Designing a minibinder for adenylyl-sulfate kinase

The binder, a helical protein of 74 residues, covers a patch of bacterial adenylyl-sulfate kinase formed by two helical stretches, a strand and nearby loops. The surface mixes nonpolar, polar and charged side chains.

Target sequence: MLIIFGGLPGTGKTTIARELARQLGAIYVRIDSIEQAIRDSGTVNQPLNDTGYRVAYAIAEDNLRLGRTVISDSVNPIQLSRDAWIDVAHRAQVRAAEVEVICSDPQQHRQRVETRSADINGLRLPTWEEVISREYEPWGRKHIVIDTTGRSVAESVEEIRESLPK

Starting binder sequence: PSEEAVEAFRREVLDLGGSRPLALVLARQFRIVGRREIFLNNVRYFLDDGLGDDPEEVREAVAALAARYARRLR

The two are predicted to dock like this:
């Protein structure tokens, strides 16, 4: 199946997505990793636009067709990218689940944004103002919502596992 | 709350003279926080943080608006 993550920076999305991938033995695809590798190559002098997502879609589809569960990790801020992920699952003829990660306490969210360090060498992390001002569309369909306010990673992952289609 | 109510709240923040970042973040809070008291506390946090350079009269009007919309929450 395809498990599609979305959420603003600093919500705990990546930590939860990685732990879920570890527990399921899933293929983990992170757009930030793809984009940073492209930037580090020195071969692209232009904004990447949706290039990282396009690479991620192709990798995910190949692995889904091999019978692997795939987890995609990105902000996933607009319906265009969310619909594109659903299309990946449709083309591979597998089930999809959409997981939005939020942090409803703005003080905890800000603290995470301002105190974390990059786990990818060279990755620029956004400021609090950039995070809260970012265009982020509401989800247009039923999906799993995980609020990391007051929850451990283990609790969040268990809730996702209980909510996945069987 | 309904997406119609969230969008109406966002537009009214702008109509009162709130900045675009303020309207965006308060509408997001209204969408994601289902508890009235928590929502209003978070609204006060953003207004007191000085996210934009909103005048005091705009901030007080937005606080009153948020209180009206909070009645749609638990």
């Amino acid at each position: 199946m395809l498990i599609i993550f979305g959420g603003l920076p600093g919500t705990g999305k990546t930590t939860i997505a990685r732990e879920l991938a570890r527990q399921l033995g899933a293929i983990y695809v992170r757009i930030d990793s793809i984009e940073q590798a492209i930037r580090d190559s020195g071969t692209v002098n232009q904004p990447l636009n949706d290039t990282g997502y396009r690479v991620a879609y192709a990798i995910a589809e190949d692995n889904l067709r091999l019978g692997r569960t795939v987890i995609s990790d990105s902000v996933n801020p607009i319906q265009l990218s969310r619909d594109a992920w659903i299309d990946v699952a449709h083309r591979a003829q597998v089930r999809a689940a959409e997981v939005e990660v939020i942090c409803s306490d703005p003080q905890q969210h800000r603290q995470r944004v301002e105190t974390r360090s990059a786990d990818i060498n060279g990755l620029r992390l956004p400021t609090w103002e950039e995070v809260i001002s970012r265009e982020y569309e509401p989800w247009g369909r039923k999906h799993i919502v995980i609020d990391t306010t007051g929850r451990s990673v283990a609790e969040s992952v268990e809730e996702i596992r209980e909510s996945l289609p069987k | 709350p309904s997406e119609e109510a969230v969008e109406a709240f966002r537009r009214e923040v702008l109509d009162l003279g709130g900045s675009r970042p303020l309207a965006l973040v308060l509408a997001r809070q209204f969408r994601i926080v289902g508890r009235r008291e928590i929502f209003l506390n978070n609204v006060r946090y953003f207004l007191d943080d000085g996210l934009g350079d909103d005048p005091e009269e705009v901030r007080e009007a937005v606080a009153a608006l948020a209180a009206r919309y909070a009645r749609r929450l638990r």

All structures and effects on binding described here are computed, not measured. Each mutant is made from, and compared with, the baseline, the best design so far. Residues belong to the binder unless identified as the target's.

1. What happens with aspartate in place of Phe46 and alanine in place of Leu51? Result: The pair is predicted to weaken binding greatly. In the baseline, Phe46 on helix 3 rests against target Pro106 and Trp128, and the loop residue Leu51 meets target Ile132. The mutant cannot be placed reliably, but losing this nonpolar cover is a likely cause.

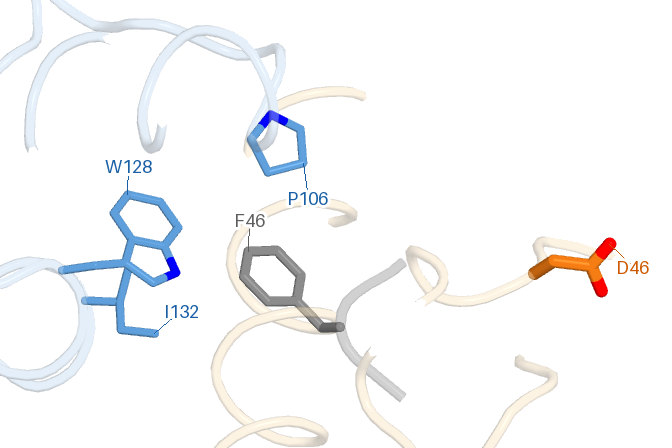
Aspartate (orange) in place of Phe46 (gray), overlaid on the baseline pose, with target Pro106, Trp128 and Ile132 (blue). Only one of the repeated predictions is pictured each time, with dashes for its possible hydrogen bonds; the discussion ignores those that don't recur across predictions.

2. What about valine in place of Arg28 and isoleucine in place of Asn42? Result: The calculation strongly disfavors them. Arg28 on helix 2 lies against target Leu8, while Asn42 on helix 3 touches target Pro106 and hydrogen-bonds to the backbone of target Ser104. The new arrangement is uncertain, though valine lacks arginine's reach and isoleucine's side chain cannot form hydrogen bonds.

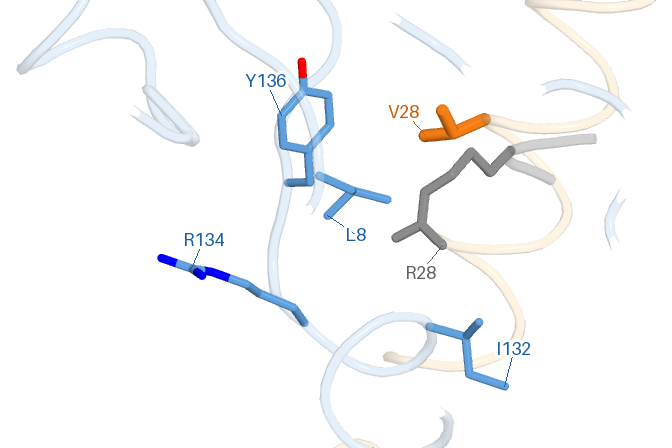
Valine in place of Arg28, overlaid on the baseline pose, with target Leu8, Ile132, Arg134 and Tyr136.

3. How do arginine in place of Asn42 and phenylalanine in place of Tyr45 fare? Result: They are expected to reduce affinity sharply. Tyr45 on helix 3 contacts target Pro106 and Gln107, and phenylalanine keeps its ring without the hydroxyl. Arginine may be too long to reproduce Asn42's bond, but no dependable complex emerges to check this.

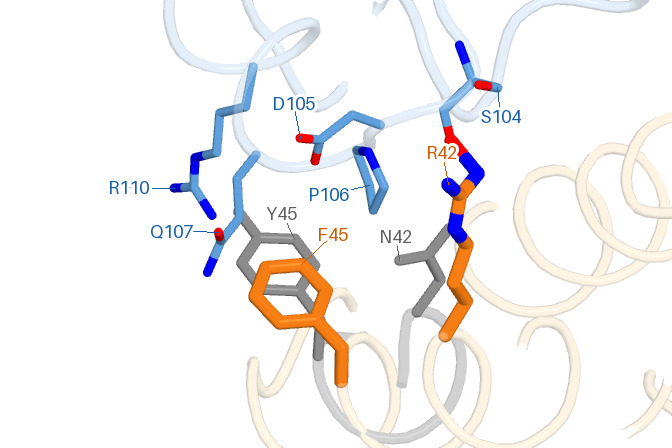
Arginine in place of Asn42 and phenylalanine in place of Tyr45, near target Ser104, Pro106 and Gln107.

4. What follows from alanine in place of Val25 and arginine in place of Ala61? Result: These edits are predicted to strengthen binding greatly, and both enter the baseline. Val25 on helix 2 sits against target Ile132, which alanine only grazes. Position 61 on helix 4 has no lasting target contact before or after. The contacts do not explain the gain, and neither edit can be credited alone.

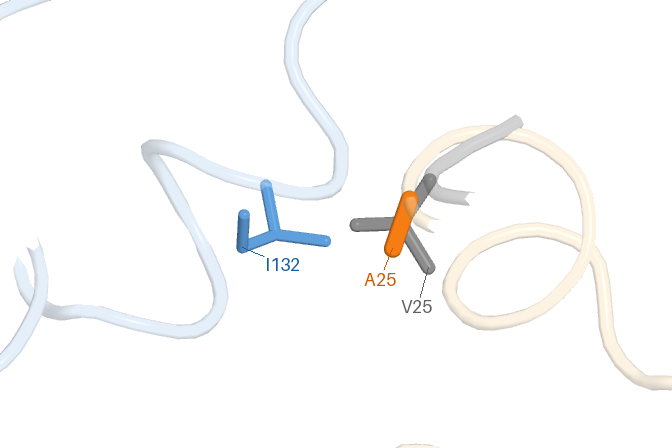
Alanine in place of Val25, beside target Ile132.

5. What about alanine in place of Gly18 and lysine in place of Pro21? Result: Predicted binding is essentially unchanged, so neither edit is kept. Pro21 on helix 2 only brushes the target, whereas lysine forms a salt bridge with target Glu129. Arg20 loses its hydrogen bond to the backbone of target Ser133, perhaps offsetting the bridge. Loop position 18 makes no steady contact either way.

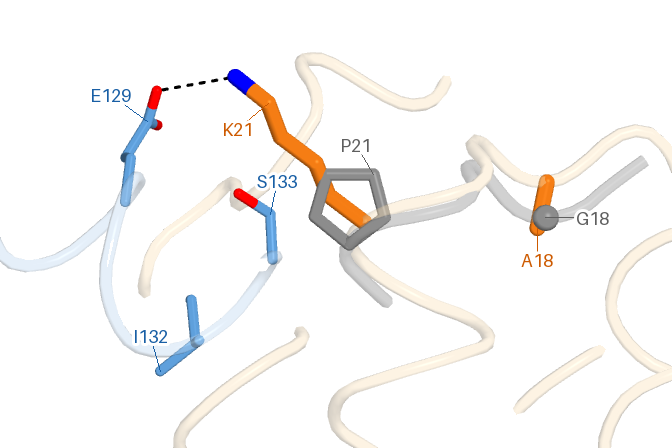
Lysine in place of Pro21 and alanine in place of Gly18, with target Glu129, Ile132 and Ser133.

6. What happens with arginine in place of Leu24, methionine in place of Gln29 and leucine in place of Asn42? Result: The mutant underperforms badly in silico. On helix 2, Leu24 contacts target Ser133, and Gln29, like Asn42, hydrogen-bonds to the backbone of target Ser104. Methionine and leucine cannot supply those bonds, which may be why the mutant finds no clear position on the target.

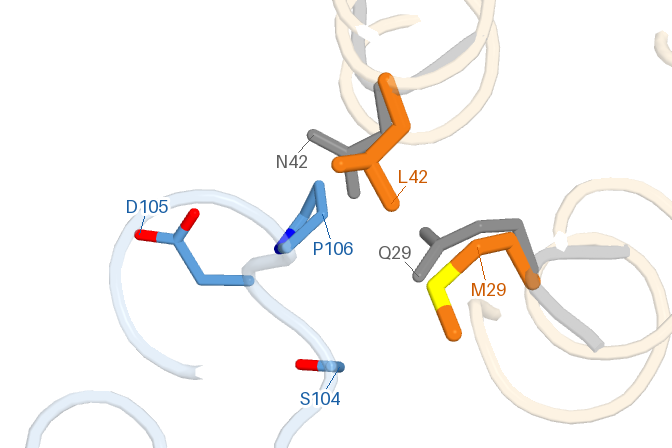
Leucine in place of Asn42 and methionine in place of Gln29, overlaid on the baseline pose, with target Ser104, Asp105 and Pro106.

7. How do tryptophan in place of Gln29 and leucine in place of Ile32 fare? Result: They are expected to hurt considerably. Ile32 on helix 2 fits against target Ile102 and Ser104. The new contacts are unresolved, but a bulky ring could disrupt the bond Gln29 makes, and leucine's different branching could spoil the neighboring fit.

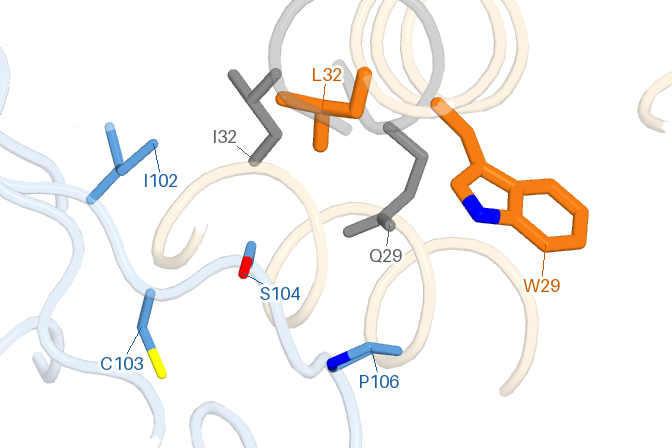
Tryptophan in place of Gln29 and leucine in place of Ile32, overlaid on the baseline pose, with target Ile102, Ser104 and Pro106.

8. What follows from lysine in place of Pro21, isoleucine in place of Leu24 and glutamate in place of Asp54? Result: The combination is expected to enhance affinity and becomes the baseline. Lys21 bridges to target Glu129 and touches target Ser133, which Ile24 contacts as leucine does. Loop position 54 still has no steady contact. Asp49 trades its salt bridge with target Arg110 for a backbone hydrogen bond, and Asp53 approaches the like-charged target Glu129. Since mutant 5 has the lysine bridge without a gain, that bridge may not be the whole explanation.

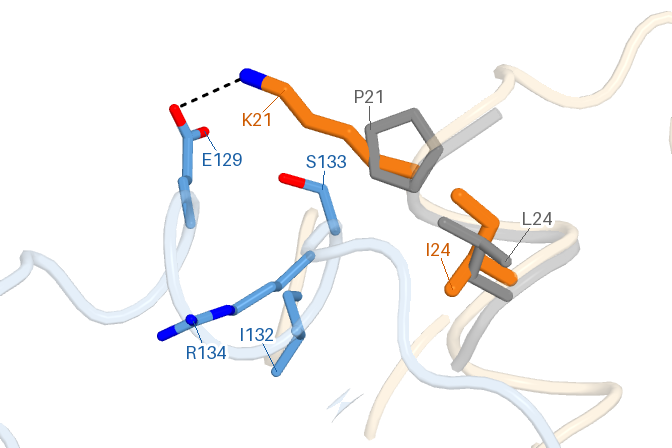
Isoleucine in place of Leu24 and lysine in place of Pro21, near target Glu129 and Ser133.

9. What about tyrosine in place of Glu3, glutamine in place of Ile24 and serine in place of Gln29? Result: This mutant is heavily disfavored by the calculation. Position 3 on helix 1 stays against target Pro138, Gln24 hydrogen-bonds to the backbone of target Ile132, Ser133 and Arg134, and Arg31 gains a salt bridge with target Glu100. However, the short Ser29 loses target Ser104, Phe46 leaves target Trp128, Lys21 leaves target Ser133, and Asp49's backbone bond disappears. These losses apparently outweigh the new polar contacts.

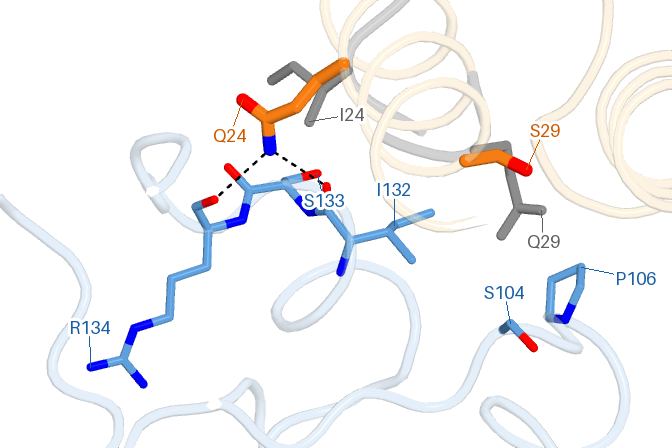
Glutamine in place of Ile24 and serine in place of Gln29, with target Ser104, Ile132, Ser133 and Arg134.

10. What happens with arginine in place of Lys21, phenylalanine in place of Tyr45 and alanine in place of Asp49? Result: The edits are predicted to weaken binding. Arg21 retains the bridge to target Glu129, Phe45 extends its contacts to target Arg110 and Trp128, and Ala49 on helix 3 also meets that tryptophan. The backbone hydrogen bond with target Arg110 is gone, and the added packing may not repay the loss of polar groups.

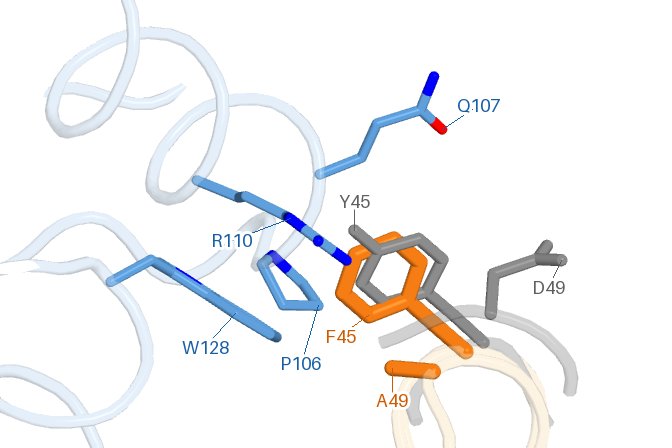
Phenylalanine in place of Tyr45 and alanine in place of Asp49, near target Pro106, Gln107, Arg110 and Trp128.

11. How do methionine in place of Lys21, valine in place of Ile24 and leucine in place of Val33 fare? Result: A large drop in affinity is expected. Methionine cannot form the salt bridge with target Glu129, and valine offers target Ser133 less surface. Val33, in a loop, only skims target Ser104. Without a trustworthy model of the complex, the cause stays open.

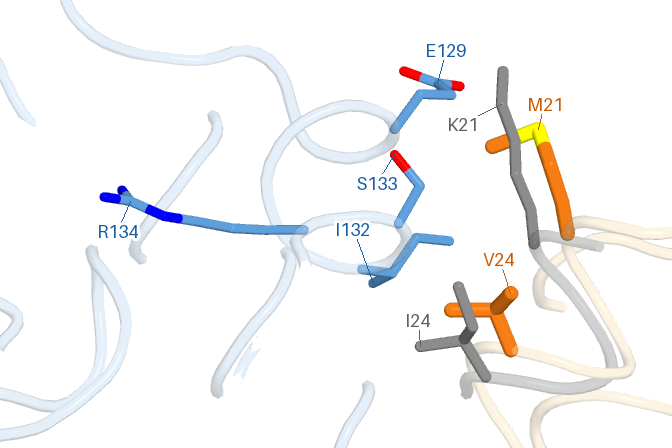
Methionine in place of Lys21 and valine in place of Ile24, with target Glu129 and Ser133.

12. What follows from valine in place of Glu3 and lysine in place of Arg28? Result: In silico, the mutant underperforms by a wide margin. Val3 still meets target Pro138. Lys28 keeps arginine's contact with target Leu8 and its bonds to the backbone of target Ile132 and Arg134, adding one to target Val131. Arg10 and Arg20 gain salt bridges with target Glu135. The cost may lie elsewhere, as Gln29 and Asp49 lose their hydrogen bonds with target Ser104 and Arg110.

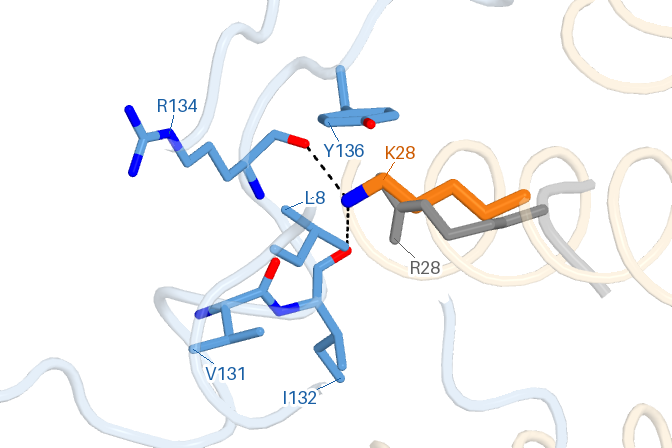
Lysine in place of Arg28, near target Leu8, Val131, Ile132 and Arg134.

13. What about isoleucine in place of Arg31, arginine in place of Tyr45 and lysine in place of Leu51? Result: Together they are expected to hurt severely. Arg31 on helix 2 leans on target Pro138, Tyr45 on target Pro106 and Gln107, and Leu51 on target Ile132. Charges beside the nonpolar proline and isoleucine are plausibly costly, although the mutant's placement is too uncertain to tell.

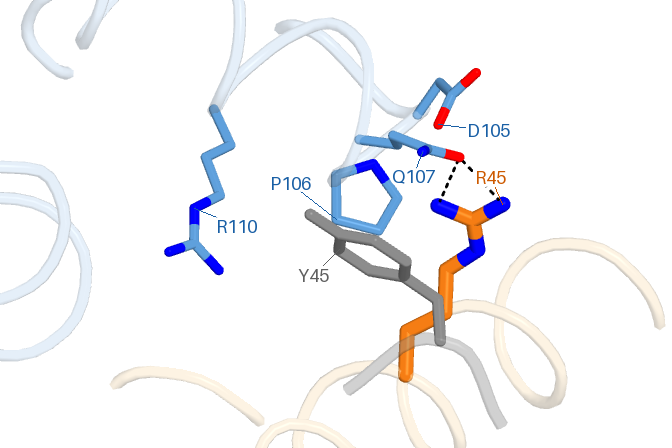
Arginine in place of Tyr45, with target Asp105, Pro106, Gln107 and Arg110.

14. What happens with methionine in place of Val33, tyrosine in place of Phe46 and valine in place of Leu51? Result: Binding is predicted to weaken greatly. Met33 makes fuller contact with target Ser104, and Tyr46 stays on target Pro106 and Trp128. Yet target Ile132, covered by Phe46 and Leu51 in the baseline, loses the ring and is scarcely reached by Val51. Uncovering this nonpolar side chain is a likely penalty.

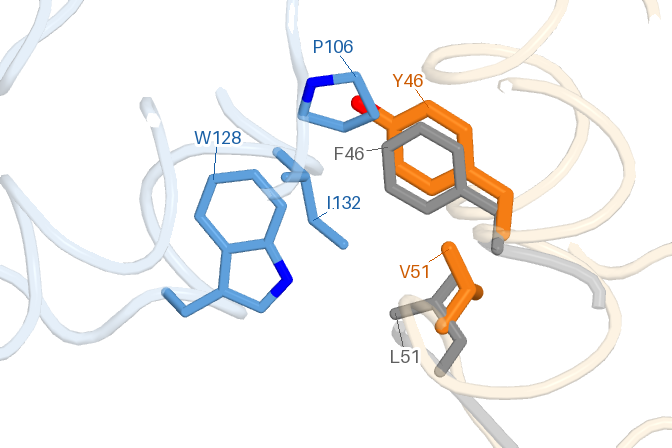
Tyrosine in place of Phe46 and valine in place of Leu51, with target Pro106, Trp128 and Ile132.

15. How do phenylalanine in place of Glu3, leucine in place of Asn42 and valine in place of Phe46 fare? Result: The calculation strongly disfavors the set. No reliable binding geometry emerges, so the effect of a ring near target Pro138 is unknown. Leucine cannot make Asn42's bond to target Ser104, and valine is probably too small to span target Pro106, Trp128 and Ile132.

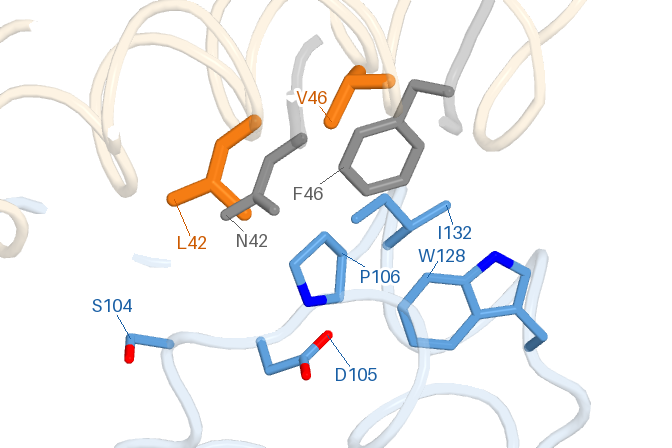
Leucine in place of Asn42 and valine in place of Phe46, with target Ser104, Pro106, Trp128 and Ile132.

16. What follows from glutamine in place of Arg20, arginine in place of Lys21 and threonine in place of Ile32? Result: These helix 2 edits are expected to reduce affinity substantially. Gln20 gives up a glancing contact with target Ser133, while Arg21 preserves the salt bridge. Thr32 keeps target Ile102 but loses target Ser104, suggesting that a smaller, more polar side chain fills this site poorly.

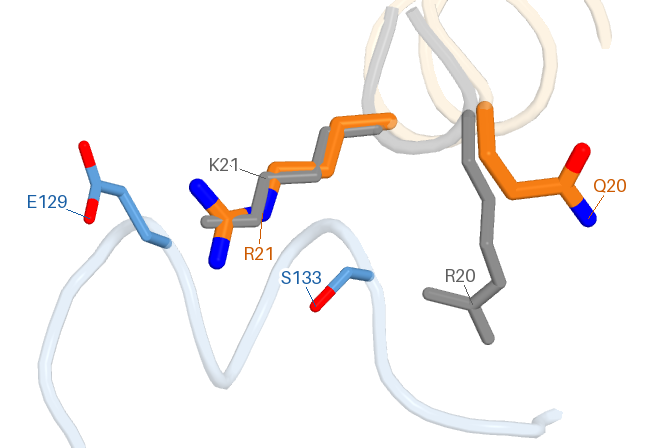
Arginine in place of Lys21 and glutamine in place of Arg20, with target Glu129 and Ser133.

17. What about arginine in place of Ile32, phenylalanine in place of Tyr45 and tyrosine in place of Phe46? Result: The mutant greatly underperforms in silico. Arg32 keeps target Ile102 and bridges to target Glu100 but leaves target Ser104. Phe45 retains tyrosine's contacts, Tyr46 again loses target Ile132, and Ile24 slips off target Ser133. The new charge pair seems not to compensate for the lost packing.

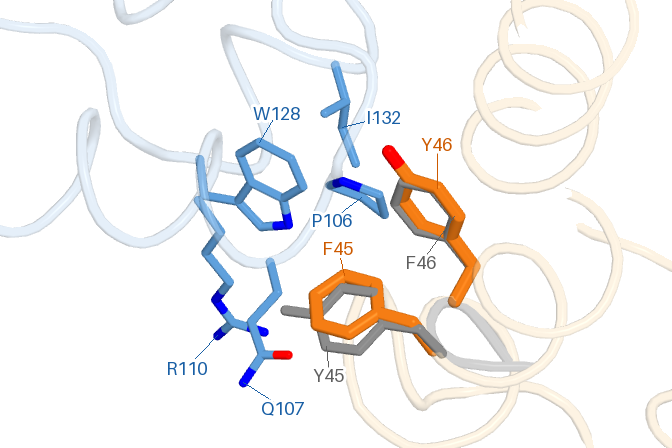
Phenylalanine in place of Tyr45 and tyrosine in place of Phe46, with target Pro106, Gln107, Trp128 and Ile132.

The best design overall is mutant 8, which carries Lys21, Ile24 and Glu54 together with Ala25 and Arg61 from mutant 4. It is predicted to bind far more strongly than the starting design, and its interface is modelled with confidence.

Final binder sequence: PSEEAVEAFRREVLDLGGSRKLAIALARQFRIVGRREIFLNNVRYFLDDGLGDEPEEVRERVAALAARYARRLR

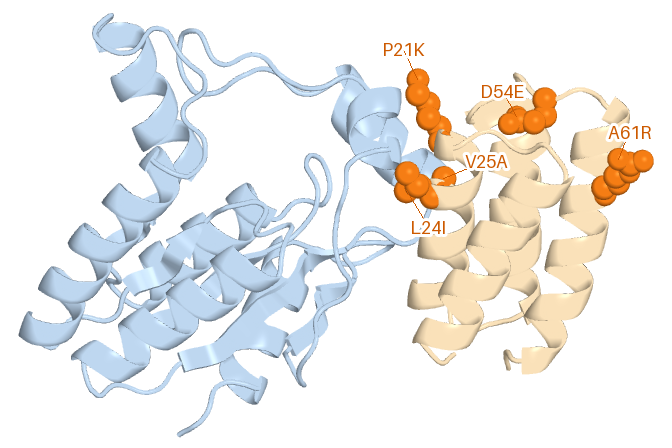
The final complex, with the target pale blue, the binder pale orange and side chains that differ from the start as orange spheres.

Against this target, the predictions favor an interface carried by binder helices 2 and 3 and the following loop. Its nonpolar part uses Phe46 and Leu51 over target Pro106, Trp128 and Ile132, with Tyr45 alongside, Ile32 against target Ile102 and Ser104, and Ile24 against target Ser133. Its polar part relies largely on the target's backbone: the amides of Gln29 and Asn42 reach target Ser104, and the long Arg28 reaches target Ile132 and Arg134. The favored design also pairs Lys21 with target Glu129, holds target Arg110 through backbone bonds at Asp49 and Gly50, and has the small Ala25 together with Arg61.

The predictions disfavor mutants that shrink the nonpolar side chains at 32, 46 and 51 or make them more polar, or that remove the amides at 29 and 42, though each such edit is seen only alongside others. Even mutants with conservative edits, such as lysine at 28 or tyrosine at 46, fare poorly. On the whole, the predictions favor preserving the existing packing and backbone bonds over trading them for extra salt bridges.